# A minibinder for a transcriptional repressor from Mesorhizobium sp. VK22E

Target sequence: MIFRPTDEKPSSCSQKLTRNQRLVLEAIEQATRPIGAYDILKKLHSLGLRSPIQVYRATEKLIAYGTIHRVEKLNAFVPCSHLHPQGRHLTVLAVCDCCGKVMELHDGAMEKEINQLAGRANLTVTDSTLEVNVLCADCAGR

Starting minibinder: MSSVEEMKILIDELYEQLIKLNNRNKNAYRRLAEEPKELLEENPEEMYEQLQELKEYMEELYELRGGRGKEAFENFMELYEQIKEIYLKSQ

Predicted complex (target, then binder):
């Protein structure tokens, strides 16, 4: 825990995690696939997490810290692969239809266009996530 | 309406306020509401402990949203107090 990736800023986003938050994050990071709240609970039940609410409390904080993403298509979570984004960018989650891999993408120009579109409708964007069905390079190269 | 039926209605309404504050998980939250309703008669102490945990979660969500959704938050707290009063009287 002392050595974090080098492009992480020492900011409020680097807050120390509670025990439950750390356990949930580790379960998500160690999963070989996106993992849902009940599967997280099942893995952590012997470590004292007894209720799905405890998992949701942890995942809401972890999402706010930018350490994981919710994948709505899968009702599951993945670790953030883009080291501690500033929390202002559109997050694109590309889900491979063939193997189920989830890849995180970012593009400032797309984010700007979405904010401008919302602004023309007198809307304020509070969160931007775009989920896209794709075919990943491994599956396409077969 | 029986005390059990009244409690089940209040528990459902409590979770609907959670949904109003965070609607991305509405189907999951409605499913979560079933567990305290199932516990109500056989293990009311565990039911109440789950609802205390839910209250803490609601407080955390409201804080994360920067105070947006104040009406849902206040309705939730009022419903929680009604449930608490019914539970404590049944001790």
């Amino acid at each position: 825990m002392i050595f974090r990736p080098t492009d992480e800023k020492p900011s409020s986003c680097s807050q120390k995690l509670t025990r439950n938050q750390r356990l949930v994050l580790e379960a998500i990071e160690q999963a070989t696939r996106p993992i849902g709240a009940y599967d997280i609970l099942k893995k952590l039940h012997s470590l004292g997490l007894r209720s799905p609410i405890q998992v949701y409390r942890a995942t809401e904080k972890l999402i706010a810290y930018g350490t994981i993403h919710r994948v709505e298509k899968l009702n599951a979570f993945v670790p953030c692969s883009h080291l501690h984004p500033q929390g202002r960018h559109l997050t694109v989650l590309a889900v491979c239809d063939c193997c189920g891999k989830v890849m995180e993408l970012h593009d400032g120009a797309m984010e700007k266009e979405i904010n401008q579109l919302a602004g023309r409708a007198n809307l304020t964007v509070t969160d931007s996530t775009l989920e896209v069905n794709v075919l990943c390079a491994d599956c396409a190269g077969r | 309406m029986s005390s059990v039926e009244e409690m089940k209605i209040l528990i459902d309404e409590l979770y609907e306020q959670l949904i109003k504050l965070n609607n991305r998980n509405k189907n999951a939250y409605r499913r979560l509401a079933e567990e305290p309703k199932e516990l109500l008669e056989e293990n009311p102490e565990e039911m109440y402990e789950q609802l205390q945990e839910l209250k803490e979660y609601m407080e955390e969500l409201y804080e994360l949203r920067g105070g947006r959704g104040k009406e849902a938050f206040e309705n939730f707290m009022e419903l929680y107090e009604q449930i608490k009063e019914i539970y404590l009287k049944s001790q």

All structures and changes in binding described here came from computation, not from measurement.

## The binder loop and target R70

The first mutant combined N to D at position 25 with L to V at position 54, and was level by the score with the starting design, which remained the reference. In the binder's loop, N25 had hydrogen-bonded to and rested against target R70, whereas D25 formed a salt bridge with it. On helix 3, V54 touched target I53 as the leucine had. Binder R24 exchanged target D127 for R70 and E72, and binder Y29 reached target Y56, with no net benefit.

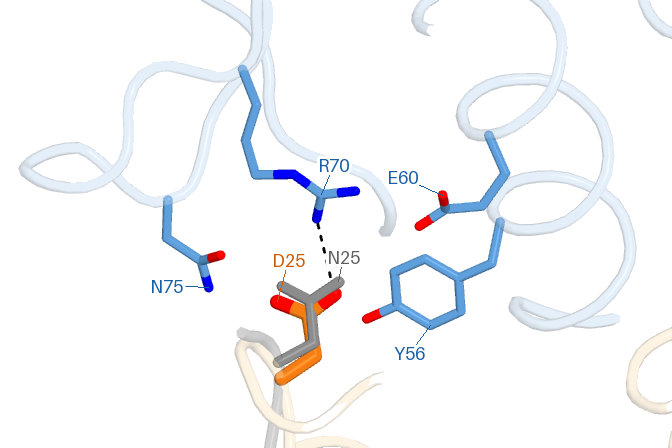
N to D at binder position 25, with the old side chain gray, the new one orange and target Y56, E60, R70 and N75 blue. The close-ups each come from a single predicted structure, whose polar contacts are dashed; a bond that most other predictions lack is treated as absent in the text.

## The helices facing target P52 to R57

A to I at position 28 with L to K at position 32 was predicted to weaken binding greatly. On helix 2, A28 had only grazed target Y56, while L32 had lain against P52 and Y56. The mutant could not be placed reliably on the target. A charge on that nonpolar patch, or extra bulk beside it, may have been responsible.

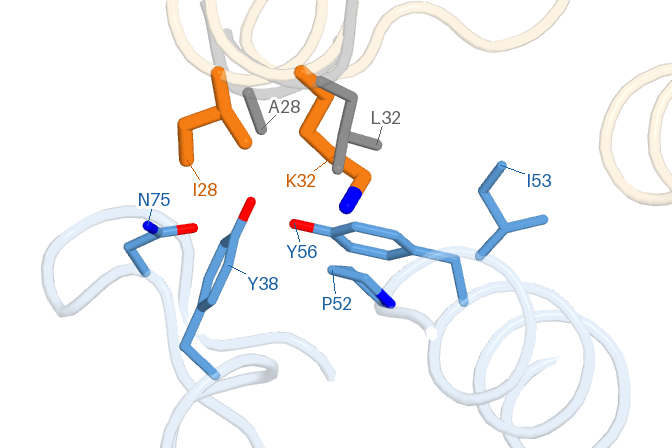
The substitutions at positions 28 and 32, overlaid on the earlier pose, with target P52, I53 and Y56.

E to Q at position 49 and E to K at position 53 gave a mutant far inferior by the score. These helix 3 glutamates had formed salt bridges with target R50 and R57, respectively, and E53 had also leaned on target I53 and Q54. No dependable binding mode emerged, plausibly because both acids were gone and a lysine now faced an arginine.

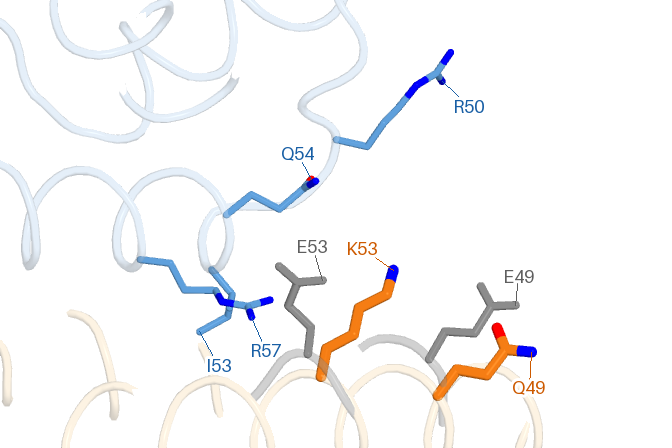
E to Q at position 49 and E to K at position 53, with target R50, I53, Q54 and R57.

Predicted binding also fell sharply with Y to R at position 29 and E to R at position 53. Binder Y29, on helix 2, had made only glancing contact with target E60. The mutant's placement was uncertain, but the shared loss of E53 suggested that target R57 needed an acidic partner there.

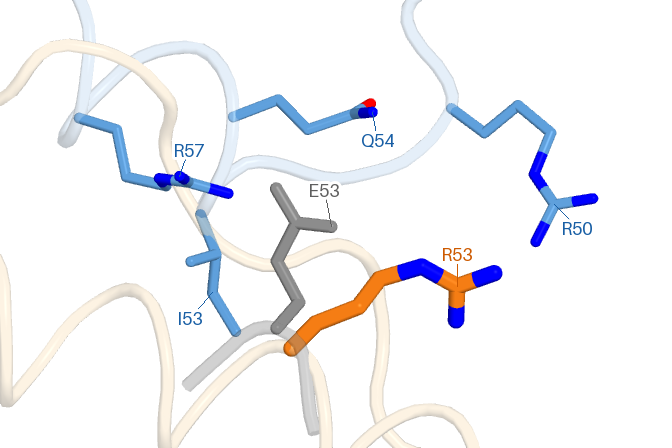
E to R at position 53, overlaid on the earlier pose, with target R50, I53, Q54 and R57.

The mutant with A to V at position 28 and E to N at position 56 was inferior by the score. It put a branched side chain beside target Y56 and removed the helix 3 acid that had paired with target R57. With no trustworthy model of the complex, neither substitution could be singled out.

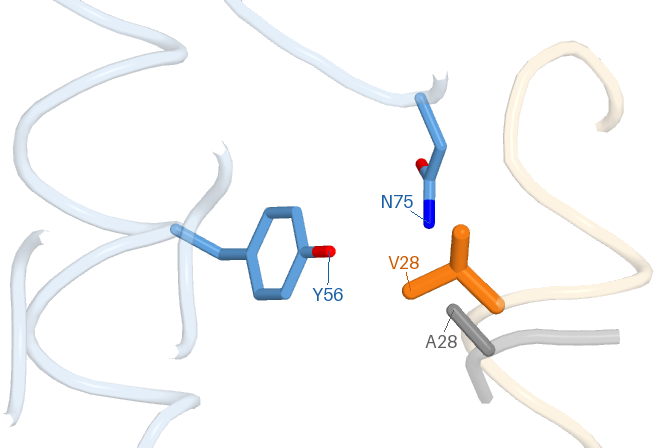
A to V at position 28, with target Y56 and N75.

## Helix 3 and its neighbors near target R57 and E60

R to Q at position 31 with L to F at position 61 was predicted to weaken binding. Position 31, on helix 2, had no lasting contact with the target before or after. On helix 3, F61 sat against target E60 as L61 had, but binder E53 no longer nestled against target R57. The larger ring may have shifted the helix.

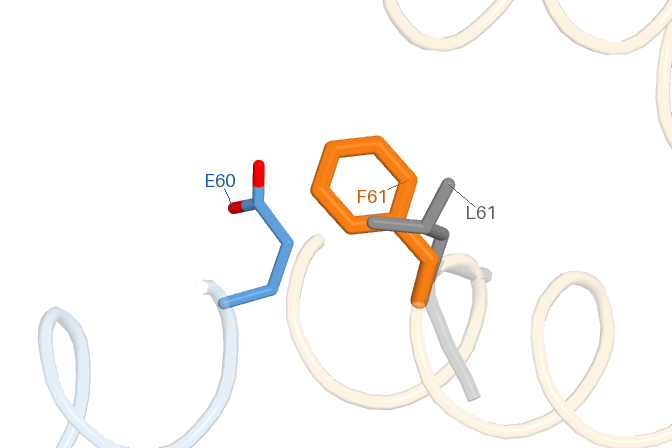
L to F at position 61, with target E60.

A to L at position 28, together with L to Q at position 61, proved far inferior by the score, and the complex could not be modelled with confidence. The leucine added bulk near target Y56, while the glutamine made a nonpolar contact with target E60 polar. Isoleucine, valine and leucine at position 28 had now all accompanied losses, hinting at limited room.

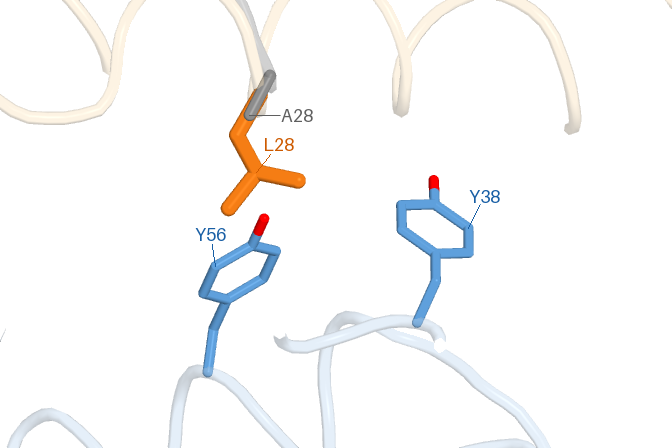
A to L at position 28, overlaid on the earlier pose, with target Y38 and Y56.

For R to A at position 31 and E to P at position 53, the prediction was much weaker binding. No reliable arrangement was found. Since binder R31 had no stable partner, the proline was the likelier cause: it removed the acid facing target R57 and, lacking a backbone NH, could have distorted helix 3.

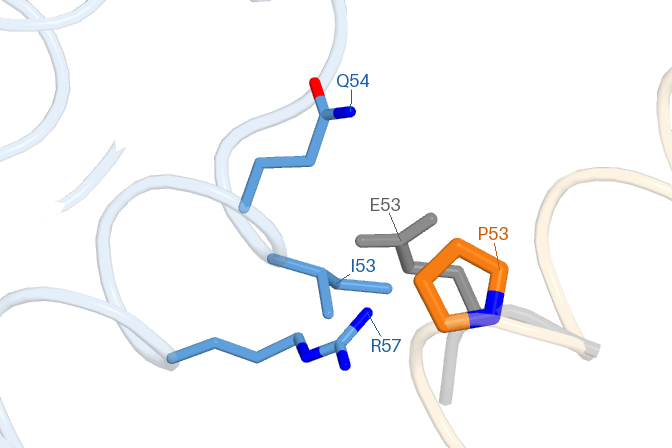
E to P at position 53, overlaid on the earlier pose, with target I53, Q54 and R57.

The mutant carrying E to R at position 60 and L to M at position 61 was far inferior by the score, and its docking was unresolved. Binder E60, on helix 3, had formed a salt bridge with target R57, and L61 had touched target E60. Methionine is a mild replacement for leucine, so the charge reversal near target R57 and K61 seemed more suspect.

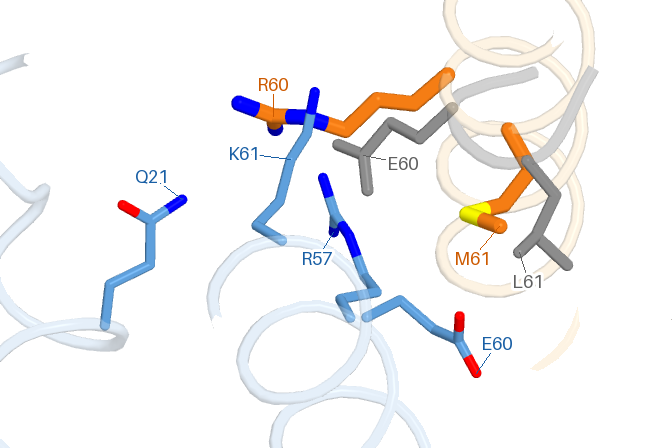
The substitutions at positions 60 and 61, overlaid on the earlier pose, with target R57, E60 and K61.

## The middle of helix 3

Y to N at position 57 with L to A at position 64 was predicted to weaken binding severely. Binder Y57 had spread across target I53, Y56, R57 and E60, and L64, farther along the helix, had covered target E60 and K61. Both replacements offered much less surface, which may explain why no convincing complex was obtained.

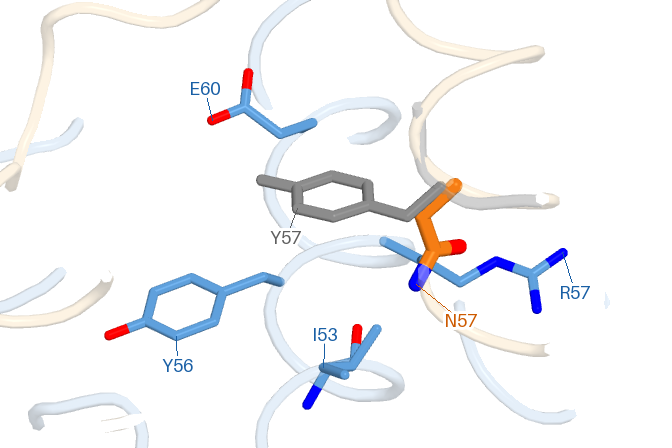
Y to N at position 57, overlaid on the earlier pose, with target I53, Y56, R57 and E60.

Pairing L to F at position 32 with Y to K at position 57 left the mutant far inferior by the score, with its position on the target in doubt. Lysine replaced a broad ring with a flexible, positive chain beside target R57. Phenylalanine kept position 32 nonpolar but may have crowded target P52 and Y56.

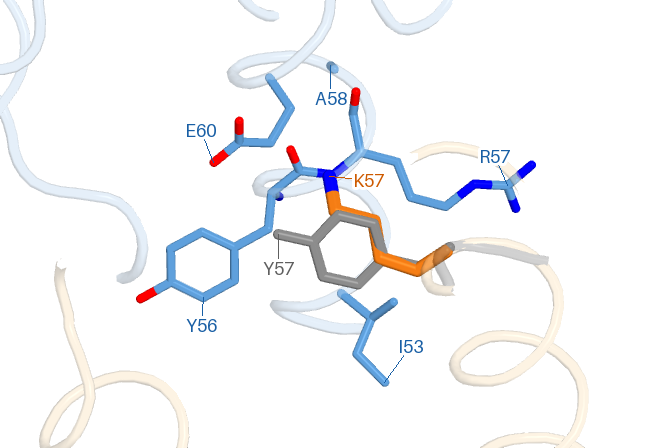
Y to K at position 57, overlaid on the earlier pose, with target I53, Y56, R57 and E60.

A large drop in predicted binding followed E to D at position 56 and Y to I at position 57. The aspartate kept the charge facing target R57 and the isoleucine was hydrophobic, yet no credible pose resulted. Every mutant lacking binder Y57 had fared badly, suggesting that the flat aromatic shape mattered, although each carried a second substitution.

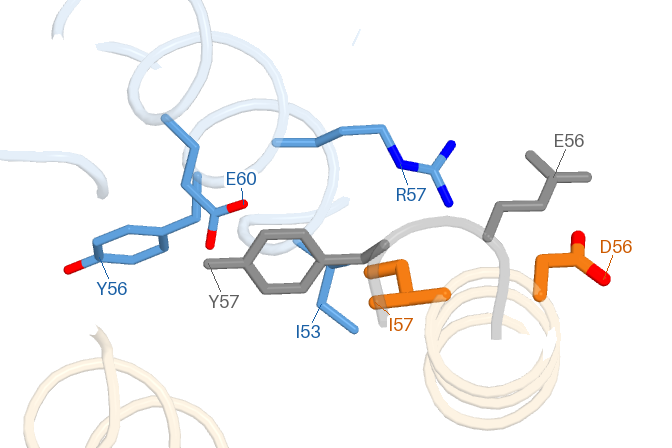
E to D at position 56 and Y to I at position 57, with target I53, Y56, R57 and E60.

## The loop and helices, from target I53 to R70

N to Y at position 25 with R to K at position 31 was superior by the score and became the reference. Where N25 had engaged target R70, Y25 lay against both R70 and Y56 and hydrogen-bonded to target E60. K31 just brushed target Y38. Binder R24 also gained a salt bridge with target E72, and binder E60 a contact with target K61. The ring linking the target's helix and strand was the likeliest source of the gain, though it was not tested alone.

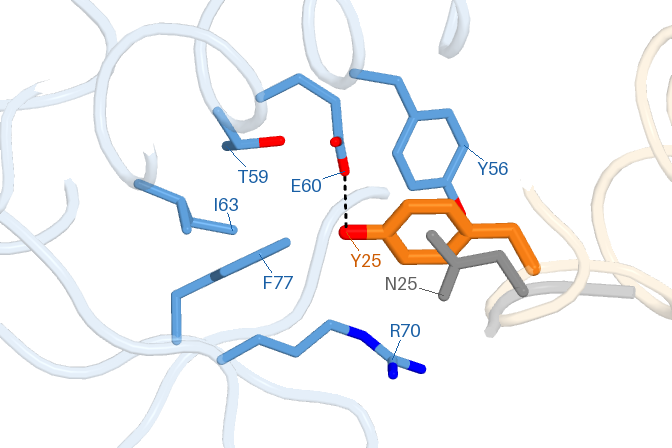
N to Y at position 25, with target Y56, E60, R70 and their neighbors.

K to Q at position 31 and L to A at position 54 together were predicted to weaken binding. Q31 skimmed target Y38 just as the lysine had, but A54 hardly reached target I53. Binder E60 also lost touch with target K61, and binder L64 with target E60. Since valine had been tolerated at position 54, alanine was probably too small to support helix 3 there.

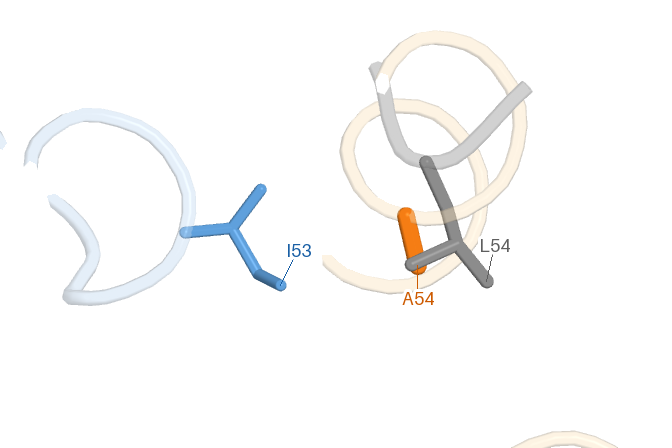
L to A at position 54, with target I53.

The mutant with R to S at position 24 and E to K at position 56 was far superior by the score and took over as the reference. In the loop, R24 had formed salt bridges with target E72 and D127 but sat close to the positive R70. S24 instead hydrogen-bonded to R70, including through the backbone, which plausibly turned a repulsion into a close fit. K56 still lay against target R57, but with like charges in place of a salt bridge, and binder Y25 lost its hydrogen bond to target E60. Those changes did not explain a gain, so the serine was the more probable contributor, though neither substitution was isolated.

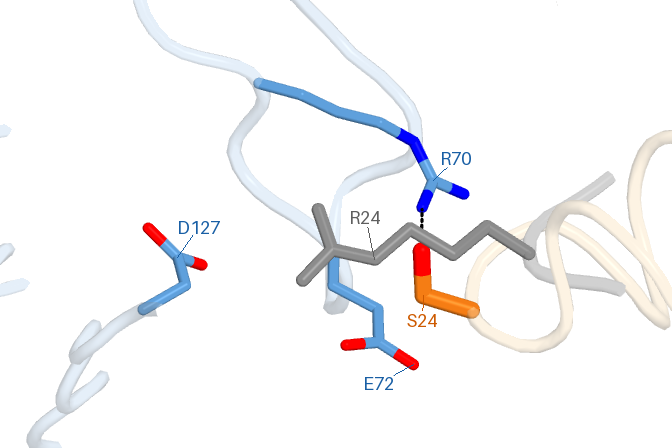
R to S at position 24, with target R70, E72 and D127.

## Helices 2 and 3 beside target Y56 and R57

L to I at position 32 with E to D at position 53 left predicted binding about unchanged, and was not carried forward. I32 kept the leucine's contacts with target P52, I53 and Y56 and added Y38. D53 preserved the salt bridge with target R57 but gave up the glutamate's packing on I53, Q54 and R57, while binder Q50 reached target S51. Charge appeared to matter more than length at position 53.

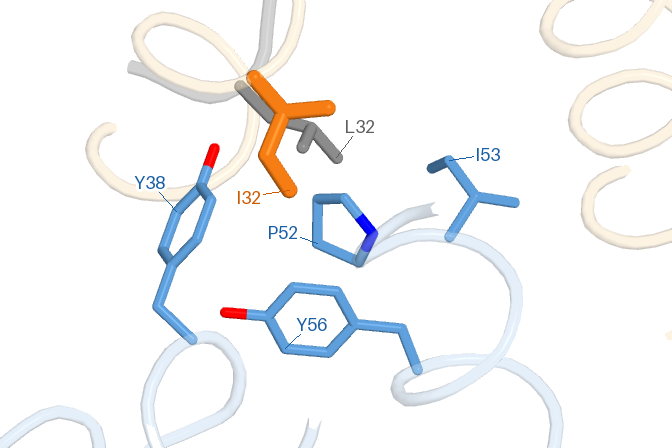
L to I at position 32, with target Y38, P52, I53 and Y56.

With A to P at position 28 and E to D at position 60, the mutant was comparable by the score, so the reference stood. The compact proline settled against target N75, which the alanine had only grazed along with Y56. D60 retained both the salt bridge with target R57 and the contact with K61, so either acid seemed to serve.

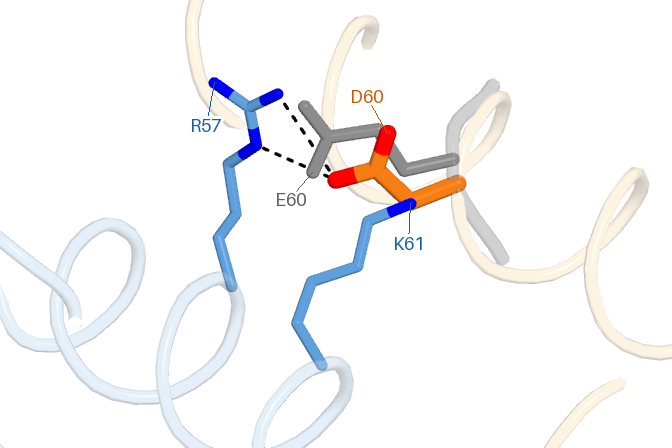
E to D at position 60, with target R57 and K61.

## The whole interface

The best design carried N to Y at position 25, R to K at position 31, R to S at position 24 and E to K at position 56. It was far superior to the start by the score, and its interface was predicted with confidence.

Final minibinder: MSSVEEMKILIDELYEQLIKLNNSYKNAYRKLAEEPKELLEENPEEMYEQLQELKKYMEELYELRGGRGKEAFENFMELYEQIKEIYLKSQ

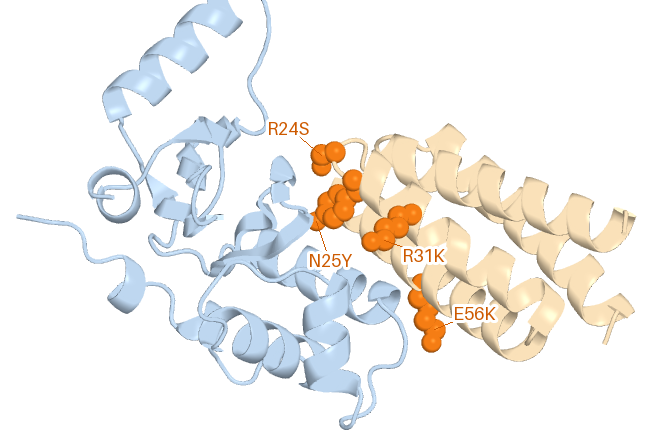
The final complex, with the target pale blue, the binder pale orange and side chains that differ from the start as orange spheres.

The predictions favored a binder that covered the target's helical face from P52 to K61 and reached R70 on the strand, though paired substitutions made each preference an inference. In the binder's loop, they favored a small hydrogen-bonding residue at position 24 and an aromatic ring at position 25, spanning target Y56 and R70. On the helices, they favored tyrosine at position 57, medium-sized aliphatic side chains at positions 32 and 54, and leucines at positions 61 and 64 over target E60, which also paired with binder R65. Target R57 was best met by acids at binder positions 53 and 60, while position 56 accepted lysine.

The predictions argued against positive charge at binder positions 53 and 60, arginine at position 24, proline within helix 3, large or branched side chains at position 28, lysine or phenylalanine at position 32, alanine at position 54, and giving up the ring at position 57.